# Designing a minibinder for a LytR/AlgR family response regulator

A protein surface that mixes positive charges with exposed aromatic rings poses an awkward chemical problem. Charged groups need polar partners or water, rings tend to favor nonpolar cover, and a small binder must accommodate both while keeping its own fold. The surface here belonged to a LytR/AlgR family response regulator transcription factor from Bacteroidota, and the sequence used may represent a single domain.

Target sequence: MEFPVSGNSFVVADAGINNYVGKRSFLVHKRNKYYTVPTDQVAYFYISHEIPVLVTYDRQEYFVNYSLESLQQMLTGRQFYRLNRQYLVSFNAIKEIEHYFARKLLVALTIPTKEKLLVSKEKASSFLKWLENR

Starting binder, a helical miniprotein of 66 residues: MDEDLEFMFYVLKKFPGITTRDELLAKMMYVIKEEGINKDEDFYEQIENFDDEDFDELIELYKKSQ

Backbone model:
């Protein structure tokens, strides 16, 4: 009697369940070399002269071939938030939030950004809810 | 330090007779055109939603900055 492999895999304990968290890494190119950048090393994406740029926590910048809109679809909304048309930021990169002129929110990240990061008054409530909903 | 806030202050200084939100918006458009200033879509969305309360706050901030 053969045993069907009942090891059914319950493989259930497999990481398969964990694979639903969206895109896990980026293949990027810089100075004639390719690098794999794990998504958990990404602090934010921004637009530089109409070109999307991936920025890591150690402040390396890499061009990417995805619009910020496409990135939103590939990454989990639990982990990344579109602050405005120019910035898509990781939850873990956010250091502090303060009130700003015209009922906007000013967002400070753990690493520097070229511009102040502002959340419009129309998005402020949903952004704070997003921060809280963990 | 906010470029858009600095621009609004610049316009208020250039046109000291501004007393309403609509006057400020009109003068900002005039200055953008006359001086060839480039503003992005986020700026225009901001001013579309800029109401009288925001204007009053701006004026208060401007007075404090003088």
């Amino acid at each position: 009697m053969e045993f069907p492999v009942s090891g059914n895999s319950f493989v259930v304990a497999d990481a398969g369940i964990n694979n639903y968290v969206g895109k896990r890494s980026f293949l990027v190119h810089k100075r004639n070399k390719y690098y794999t950048v794990p998504t958990d090393q990404v602090a934010y994406f921004y637009i530089s002269h109409e070109i999307p740029v991936l920025v890591t926590y150690d402040r390396q910048e890499y061009f990417v071939n995805y619009s910020l809109e496409s990135l939103q679809q590939m990454l989990t909304g639990r982990q990344f938030y579109r602050l405005n048309r120019q910035y898509l930021v990781s939850f873990n990169a956010i250091k502090e939030i303060e009130h700003y002129f015209a009922r906007k929110l000013l967002v400070a990240l753990t690493i520097p950004t070229k511009e102040k990061l502002l959340v419009s008054k129309e998005k402020a409530s949903s952004f704070l809810k997003w921060l809280e909903n963990r | 330090m906010d470029e858009d806030l600095e621009f609004m202050f610049y316009v208020l200084k250039k046109f000291p007779g501004i007393t309403t939100r609509d006057e400020l918006l009109a003068k900002m458009m005039y200055v953008i055109k006359e001086e060839g200033i480039n503003k992005d879509e986020d700026f225009y969305e901001q001013i579309e939603n800029f109401d009288d309360e925001d204007f009053d706050e701006l004026i208060e901030l401007y007075k404090k900055s003088q």

All structures and binding outcomes here were predicted by computer, and none was measured. Each mutant was made from the running best, initially the starting design, and compared with it. Every change was in the binder.

## The aromatic patch and its borders

The first mutant combined D2Y with E41D, and the modelled interface deteriorated. Binder Asp2 had hydrogen-bonded to target Tyr100 and rested against both that ring and Leu118, while Glu41, in binder helix 3, had lain along target Arg85. Tyrosine is much bulkier than aspartate, and shortening Glu41 reduces its reach. Either could have mattered, but the mutant could not be placed reliably on the target, so its contacts were unknown.

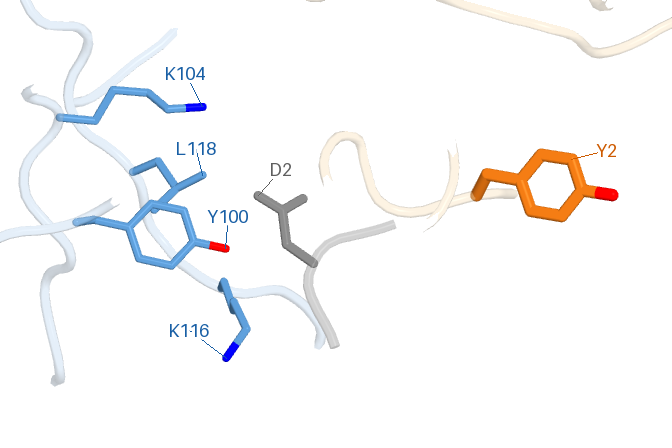
D2Y, overlaid on the earlier pose near target Tyr100, Lys104, Lys116 and Leu118, with the old side chain gray, the new one orange and target residues blue. Here and below, any dashes link polar atoms that lie close in one sampled model; the discussion ignores those that don't recur across predictions.

With F50K and E53N, the binder was predicted to bind more weakly. Its Phe50, in the loop between helices 3 and 4, had packed against target Phe101, and its Glu53 had formed a salt bridge with Arg103. No dependable pose emerged. Plausibly, the pair suffered from trading a ring for a positive charge on an already basic surface while also removing an acid.

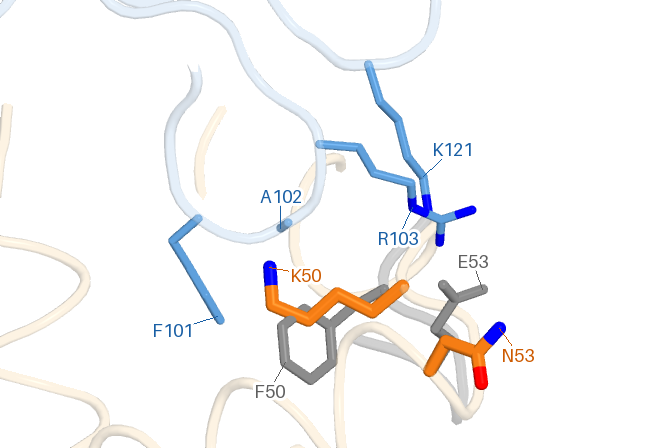
F50K and E53N, overlaid on the earlier pose beside target Phe101, Ala102, Arg103 and Lys121.

Together, L5T, D54E and L58N were expected to hurt. Binder Leu5 and Leu58 had converged on target Phe101 from helices 1 and 4, and Asp54 had touched Ala102 while pairing with Arg103 and Lys121. Threonine and asparagine offer a ring less nonpolar cover than leucine, and glutamate pushes the charge farther out. With the binding mode unresolved, these effects could not be separated.

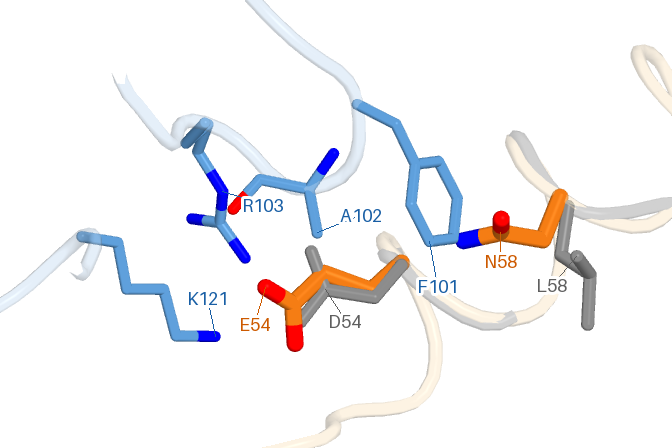
D54E and L58N, overlaid on the earlier pose with target Phe101, Ala102, Arg103 and Lys121.

The combination of L5I, E45D and D51L was predicted to destabilize the complex. In the binder, Leu5 had contacted target Phe101, Glu45 had paired with Arg85, and the loop residue Asp51 had engaged Arg103 and Lys121. The first two changes preserve chemical character, whereas leucine at 51 cannot form a salt bridge. That made D51L the natural suspect, although no trustworthy pose supported the idea.

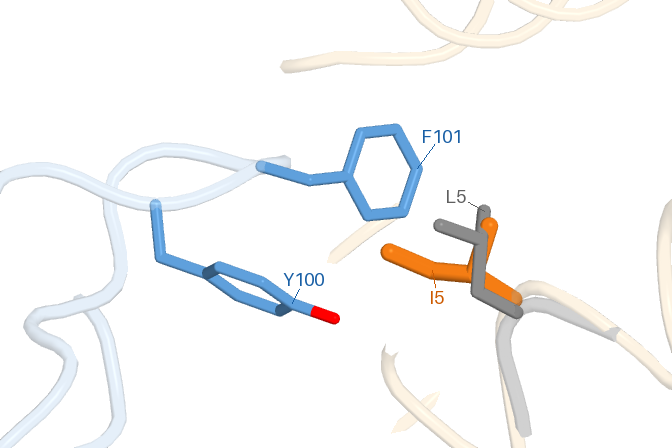
L5I, overlaid on the earlier pose next to target Tyr100 and Phe101.

The modelled interface also deteriorated with D42E and E57L, and the binder's position became uncertain. Its Asp42 had packed against target Arg85 and formed a salt bridge with it. Its Glu57, in helix 4, had lain against Phe101 while hydrogen-bonding to the backbone of Ala102. Leucine could in principle cover the ring, but its side chain cannot make that bond.

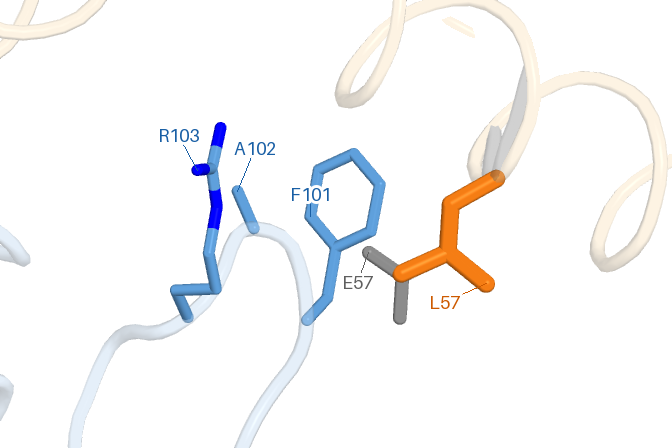
E57L, overlaid on the earlier pose near target Phe101, Ala102 and Arg103.

A mutant carrying E41H, E57R and L58H was predicted to bind more weakly. It altered the binder's contact with target Arg85 at position 41 and its contacts with Phe101 at 57 and 58, and it yielded no reliable pose. Arginine at 57 reversed a charge near target Arg103 and, like leucine before it, removed the carboxylate that could accept a backbone hydrogen bond. The histidines may have contributed too.

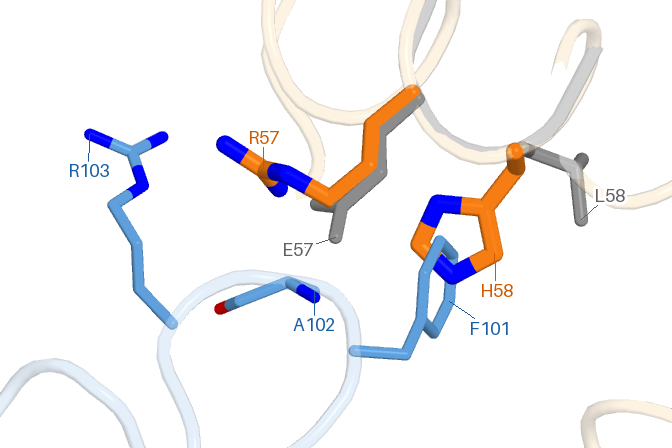
E57R and L58H, overlaid on the earlier pose beside target Phe101, Ala102 and Arg103.

## Around target Arg103 and Lys121

D51Y with D54E was expected to hurt. Both binder aspartates had formed salt bridges with target Arg103 and Lys121, building a compact network of opposite charges. Tyrosine removed one charge and glutamate lengthened the side chain carrying the other. The model gave no clear arrangement for the complex, so disruption of the network remained an inference.

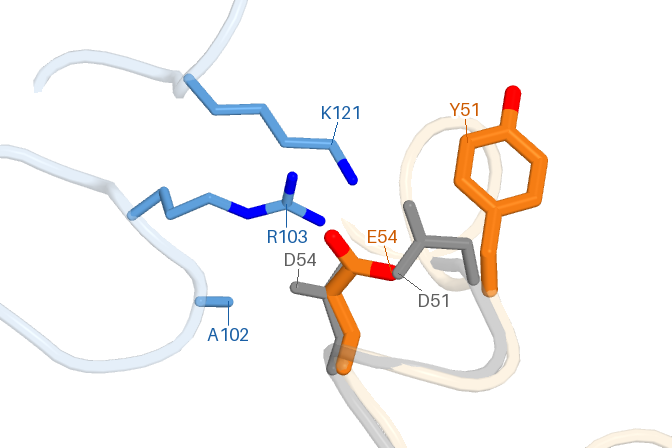
D51Y and D54E, overlaid on the earlier pose with target Ala102, Arg103 and Lys121.

Pairing N49R with D51W was predicted to destabilize the complex. Binder Asn49, at the end of helix 3, had made a backbone hydrogen bond with target Lys121 and nestled against Glu122. Arginine might have paired with that glutamate, but it also brought positive charge near Lys121 just as tryptophan removed the acid at 51. No credible pose showed which effect dominated.

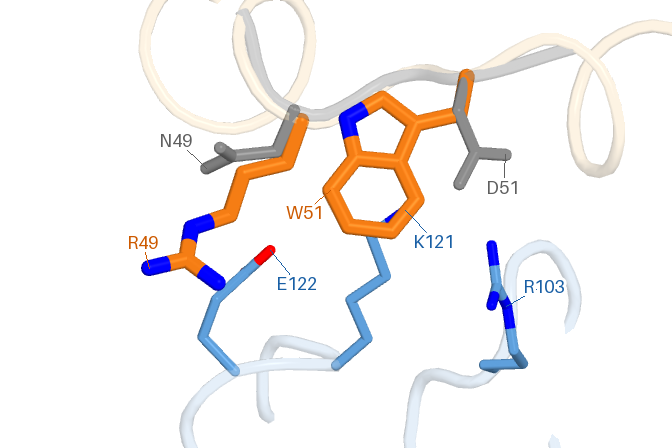
N49R and D51W, overlaid on the earlier pose near target Arg103, Lys121 and Glu122.

When the same positions received N49H and D51F, the modelled interface again deteriorated, leaving the placement in doubt. Aromatic rings can interact favorably with arginine and lysine, yet tyrosine, tryptophan and phenylalanine at binder position 51 had now all appeared in poorer mutants, as had leucine. The pattern suggested that target Arg103 and Lys121 preferred an acid there, though Asp51 was never changed alone.

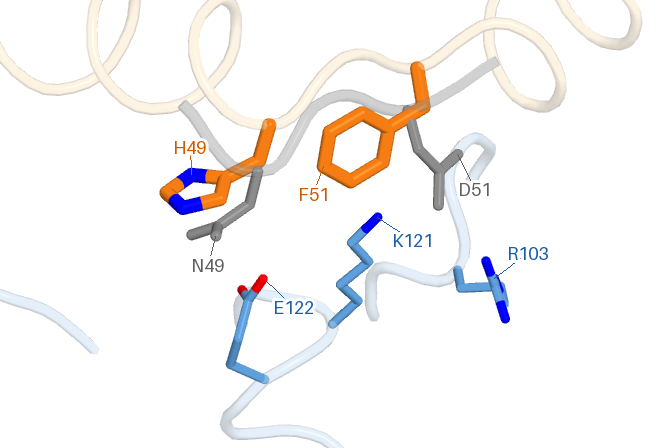
N49H and D51F beside target Arg103, Lys121 and Glu122.

## Helix 3 and the target's Arg85 loop

On its own, D42E left predicted binding about the same. Glutamate kept the charge with which binder Asp42 had engaged target Arg85, but the pose was too uncertain to show whether the salt bridge survived. The result tentatively pointed to E57L as the costly half of the earlier D42E and E57L mutant.

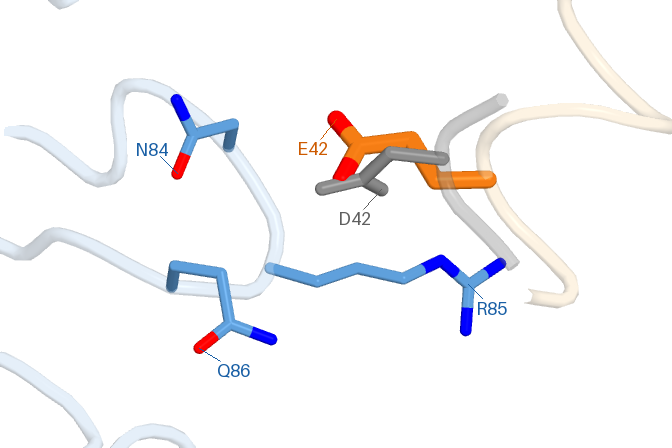
D42E near target Asn84, Arg85 and Gln86.

With E45D and Q46F, the modelled interface improved. The shorter acid at binder position 45 still formed a salt bridge with target Arg85. Gln46 had hydrogen-bonded to Lys104, whereas Phe46 packed against Lys104 and Ala102, and binder Asp4 gained a salt bridge to the same lysine. A ring can suit the long hydrocarbon stem of lysine while leaving its charged tip free for an acid. That was a plausible source of the gain, but neither change was tested alone. Both were carried into the new running best.

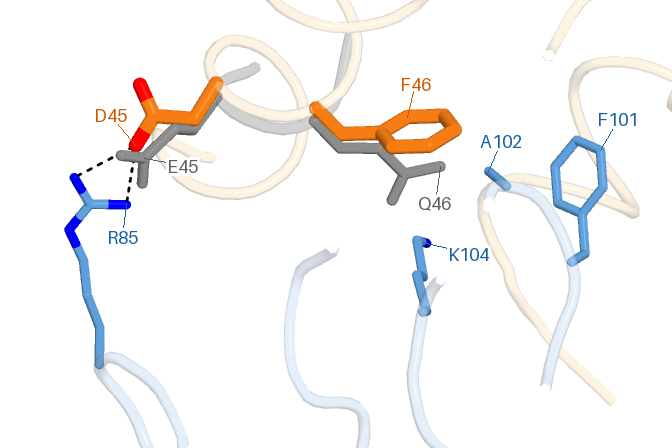
E45D and Q46F with target Arg85, Phe101, Ala102 and Lys104.

## The periphery and the Phe101 pocket

M1Q, T19K and A26E were together predicted to stabilize the complex. Binder residue 1 only grazed target Lys116, whether as methionine or glutamine. Positions 19, in a loop, and 26, in helix 2, made no lasting contact with the target before or after. The contacts therefore did not explain the gain. All three changes were kept in the running best.

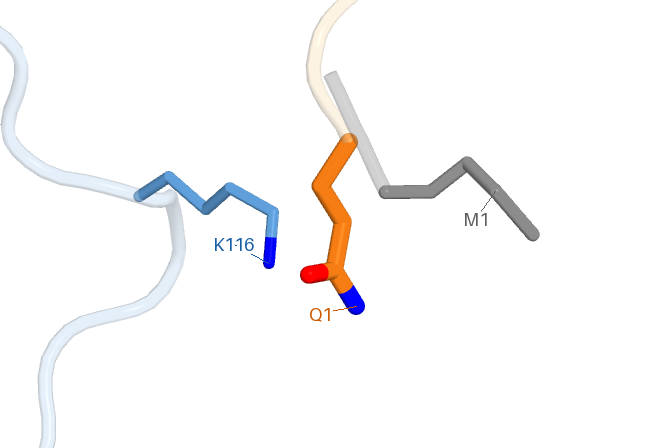
M1Q near target Lys116.

The single change L58D was predicted to make binding far weaker. Binder Leu58 had packed against target Phe101, and with aspartate in its place no convincing pose was found. Burying a carboxylate against a nonpolar ring costs it its water without supplying a partner. Asparagine and histidine here had also appeared in poorer mutants, consistent with a need for hydrophobic packing even within this acid-rich helix.

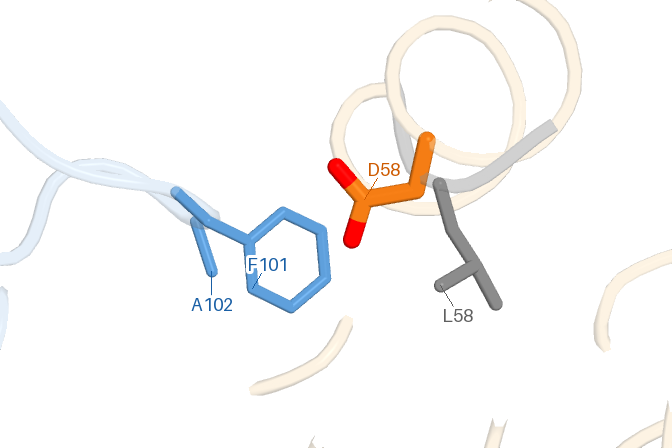
L58D, overlaid on the earlier pose beside target Phe101 and Ala102.

With F7L alone, the binder was predicted to bind far more tightly. Neither phenylalanine nor leucine at this helix 1 position made steady contact with the target. However, neighboring binder Met8 now packed against target Phe101, and Asp42 gained a hydrogen bond to the backbone of Arg85, while the salt bridge from Asp4 to Lys104 disappeared. The smaller side chain may have let the helices settle differently, bringing Met8 to the ring. This mutant became the running best.

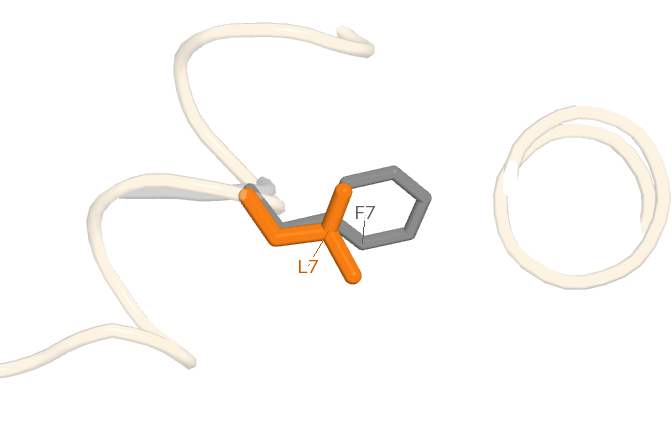
F7L, with no target residue close enough to be drawn.

E3K and R21K were expected to help, and both entered the running best. Binder positions 3 and 21, in helices 1 and 2, had no persistent target contact in either design. One change reversed a charge and the other conserved one. An effect within the binder itself was possible, but the contacts offered no explanation.

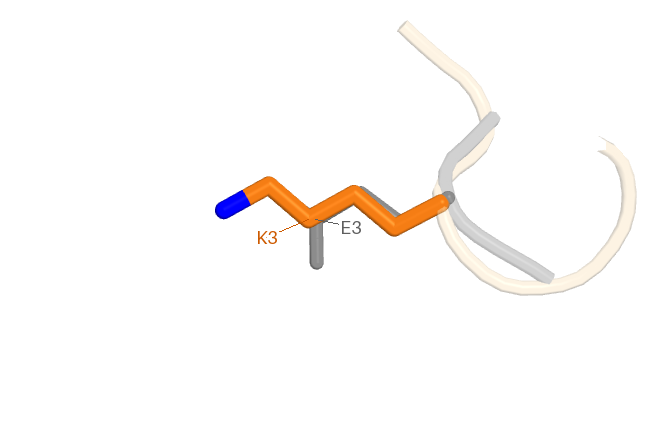
E3K, with no target residue near enough to appear.

The modelled interface deteriorated sharply with D40N and F50G. Binder Asp40 had only brushed target Gln86, and asparagine lost that touch. Glycine at 50 gave up the packing on Phe101. The damage also spread: Met8 left Phe101, Glu41 no longer lay along Arg85, and Asp42 lost its hydrogen bond to the Arg85 backbone. Removing a large ring and loosening its loop seemed the likelier cause, in keeping with the earlier mutant containing F50K, although D40N could not be excluded.

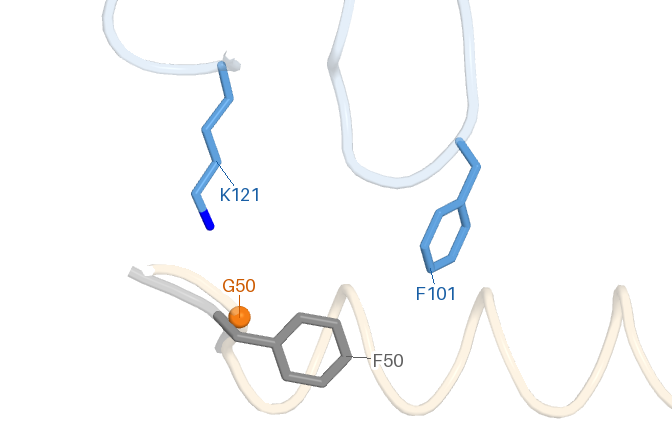
F50G beside target Phe101 and Lys121.

## The amino terminus and the rim

The mutant with Q1S, D40S and E60S was predicted to bind more weakly. Binder Gln1 had skimmed target Lys114, Glu115 and Lys116, whereas serine reached only Lys116. Ser40 lost the faint contact with Gln86, although binder Glu41 now packed there, and position 60 had no stable target contact in either form. These small shifts explained little. Losing negative charge against a basic target may have contributed.

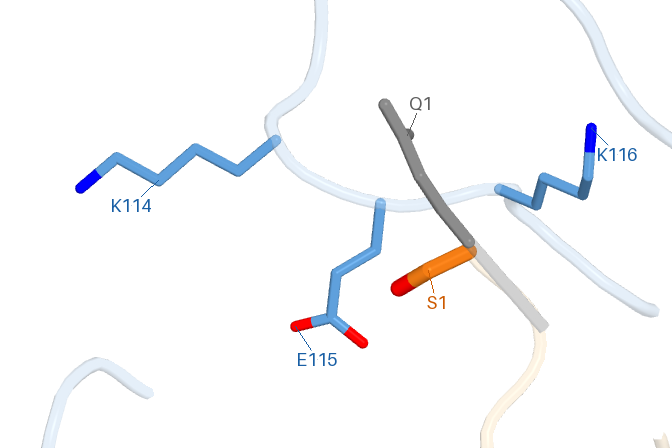
Q1S near target Lys114, Glu115 and Lys116.

Restoring the original methionine through Q1M left the modelled interface essentially unchanged. Binder Met1 lightly touched target Tyr100 and Lys116, and Asp2 gained a backbone hydrogen bond to Tyr100 and packing against Leu118. These additions brought no clear predicted benefit, so the running best kept Gln1. The result also hinted that the earlier gain with M1Q, T19K and A26E owed little to position 1.

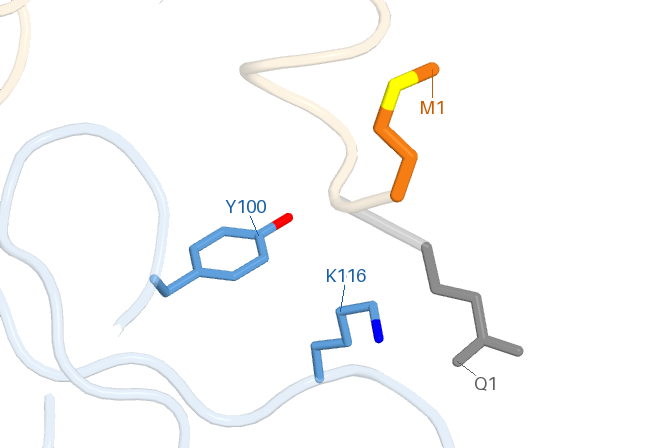
Q1M near target Tyr100 and Lys116, with the old binder overlaid on the new pose.

## What this target wants from a binder

The best design overall carried M1Q, E3K, F7L, T19K, R21K, A26E, E45D and Q46F. Its interface was modelled with confidence, and it was predicted to bind far more tightly than the starting design.

Final sequence: QDKDLELMFYVLKKFPGIKTKDELLEKMMYVIKEEGINKDEDFYDFIENFDDEDFDELIELYKKSQ

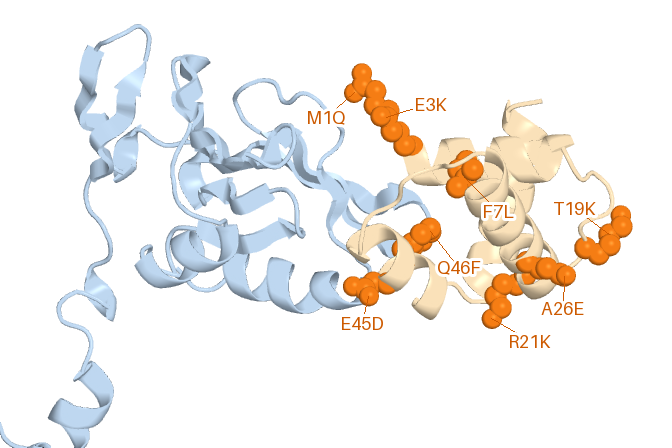
The whole final complex, with the target pale blue, the binder pale orange and side chains that differ from the start as orange spheres.

The predictions favored a hydrophobic pocket around target Phe101, built from binder Leu5, Met8, Phe50, Leu58 and Leu61. Binder Glu57 lined its edge and hydrogen-bonded to the Ala102 backbone, Phe46 covered target Ala102 and Lys104, and Asp2 engaged Tyr100. Behind the contact surface, leucine was strongly preferred to phenylalanine at binder position 7.

Around the pocket, the predictions favored acids facing the target's basic residues. Binder Asp51 and Asp54 met Arg103 and Lys121, supported by Glu53 at Arg103 and by Asn49 beside Lys121 and Glu122. Binder Glu41, Asp42 and Asp45 gathered around Arg85.

The clearest thing to avoid was an acid at binder position 58. On weaker evidence, drawn from combined changes, the predictions also disfavored losing the ring at 50, putting nonpolar or aromatic side chains at 51, and replacing the glutamate at 57. They favored a binder that kept nonpolar side chains on Phe101 and placed its acids where an arginine, a lysine or the target's backbone could meet them.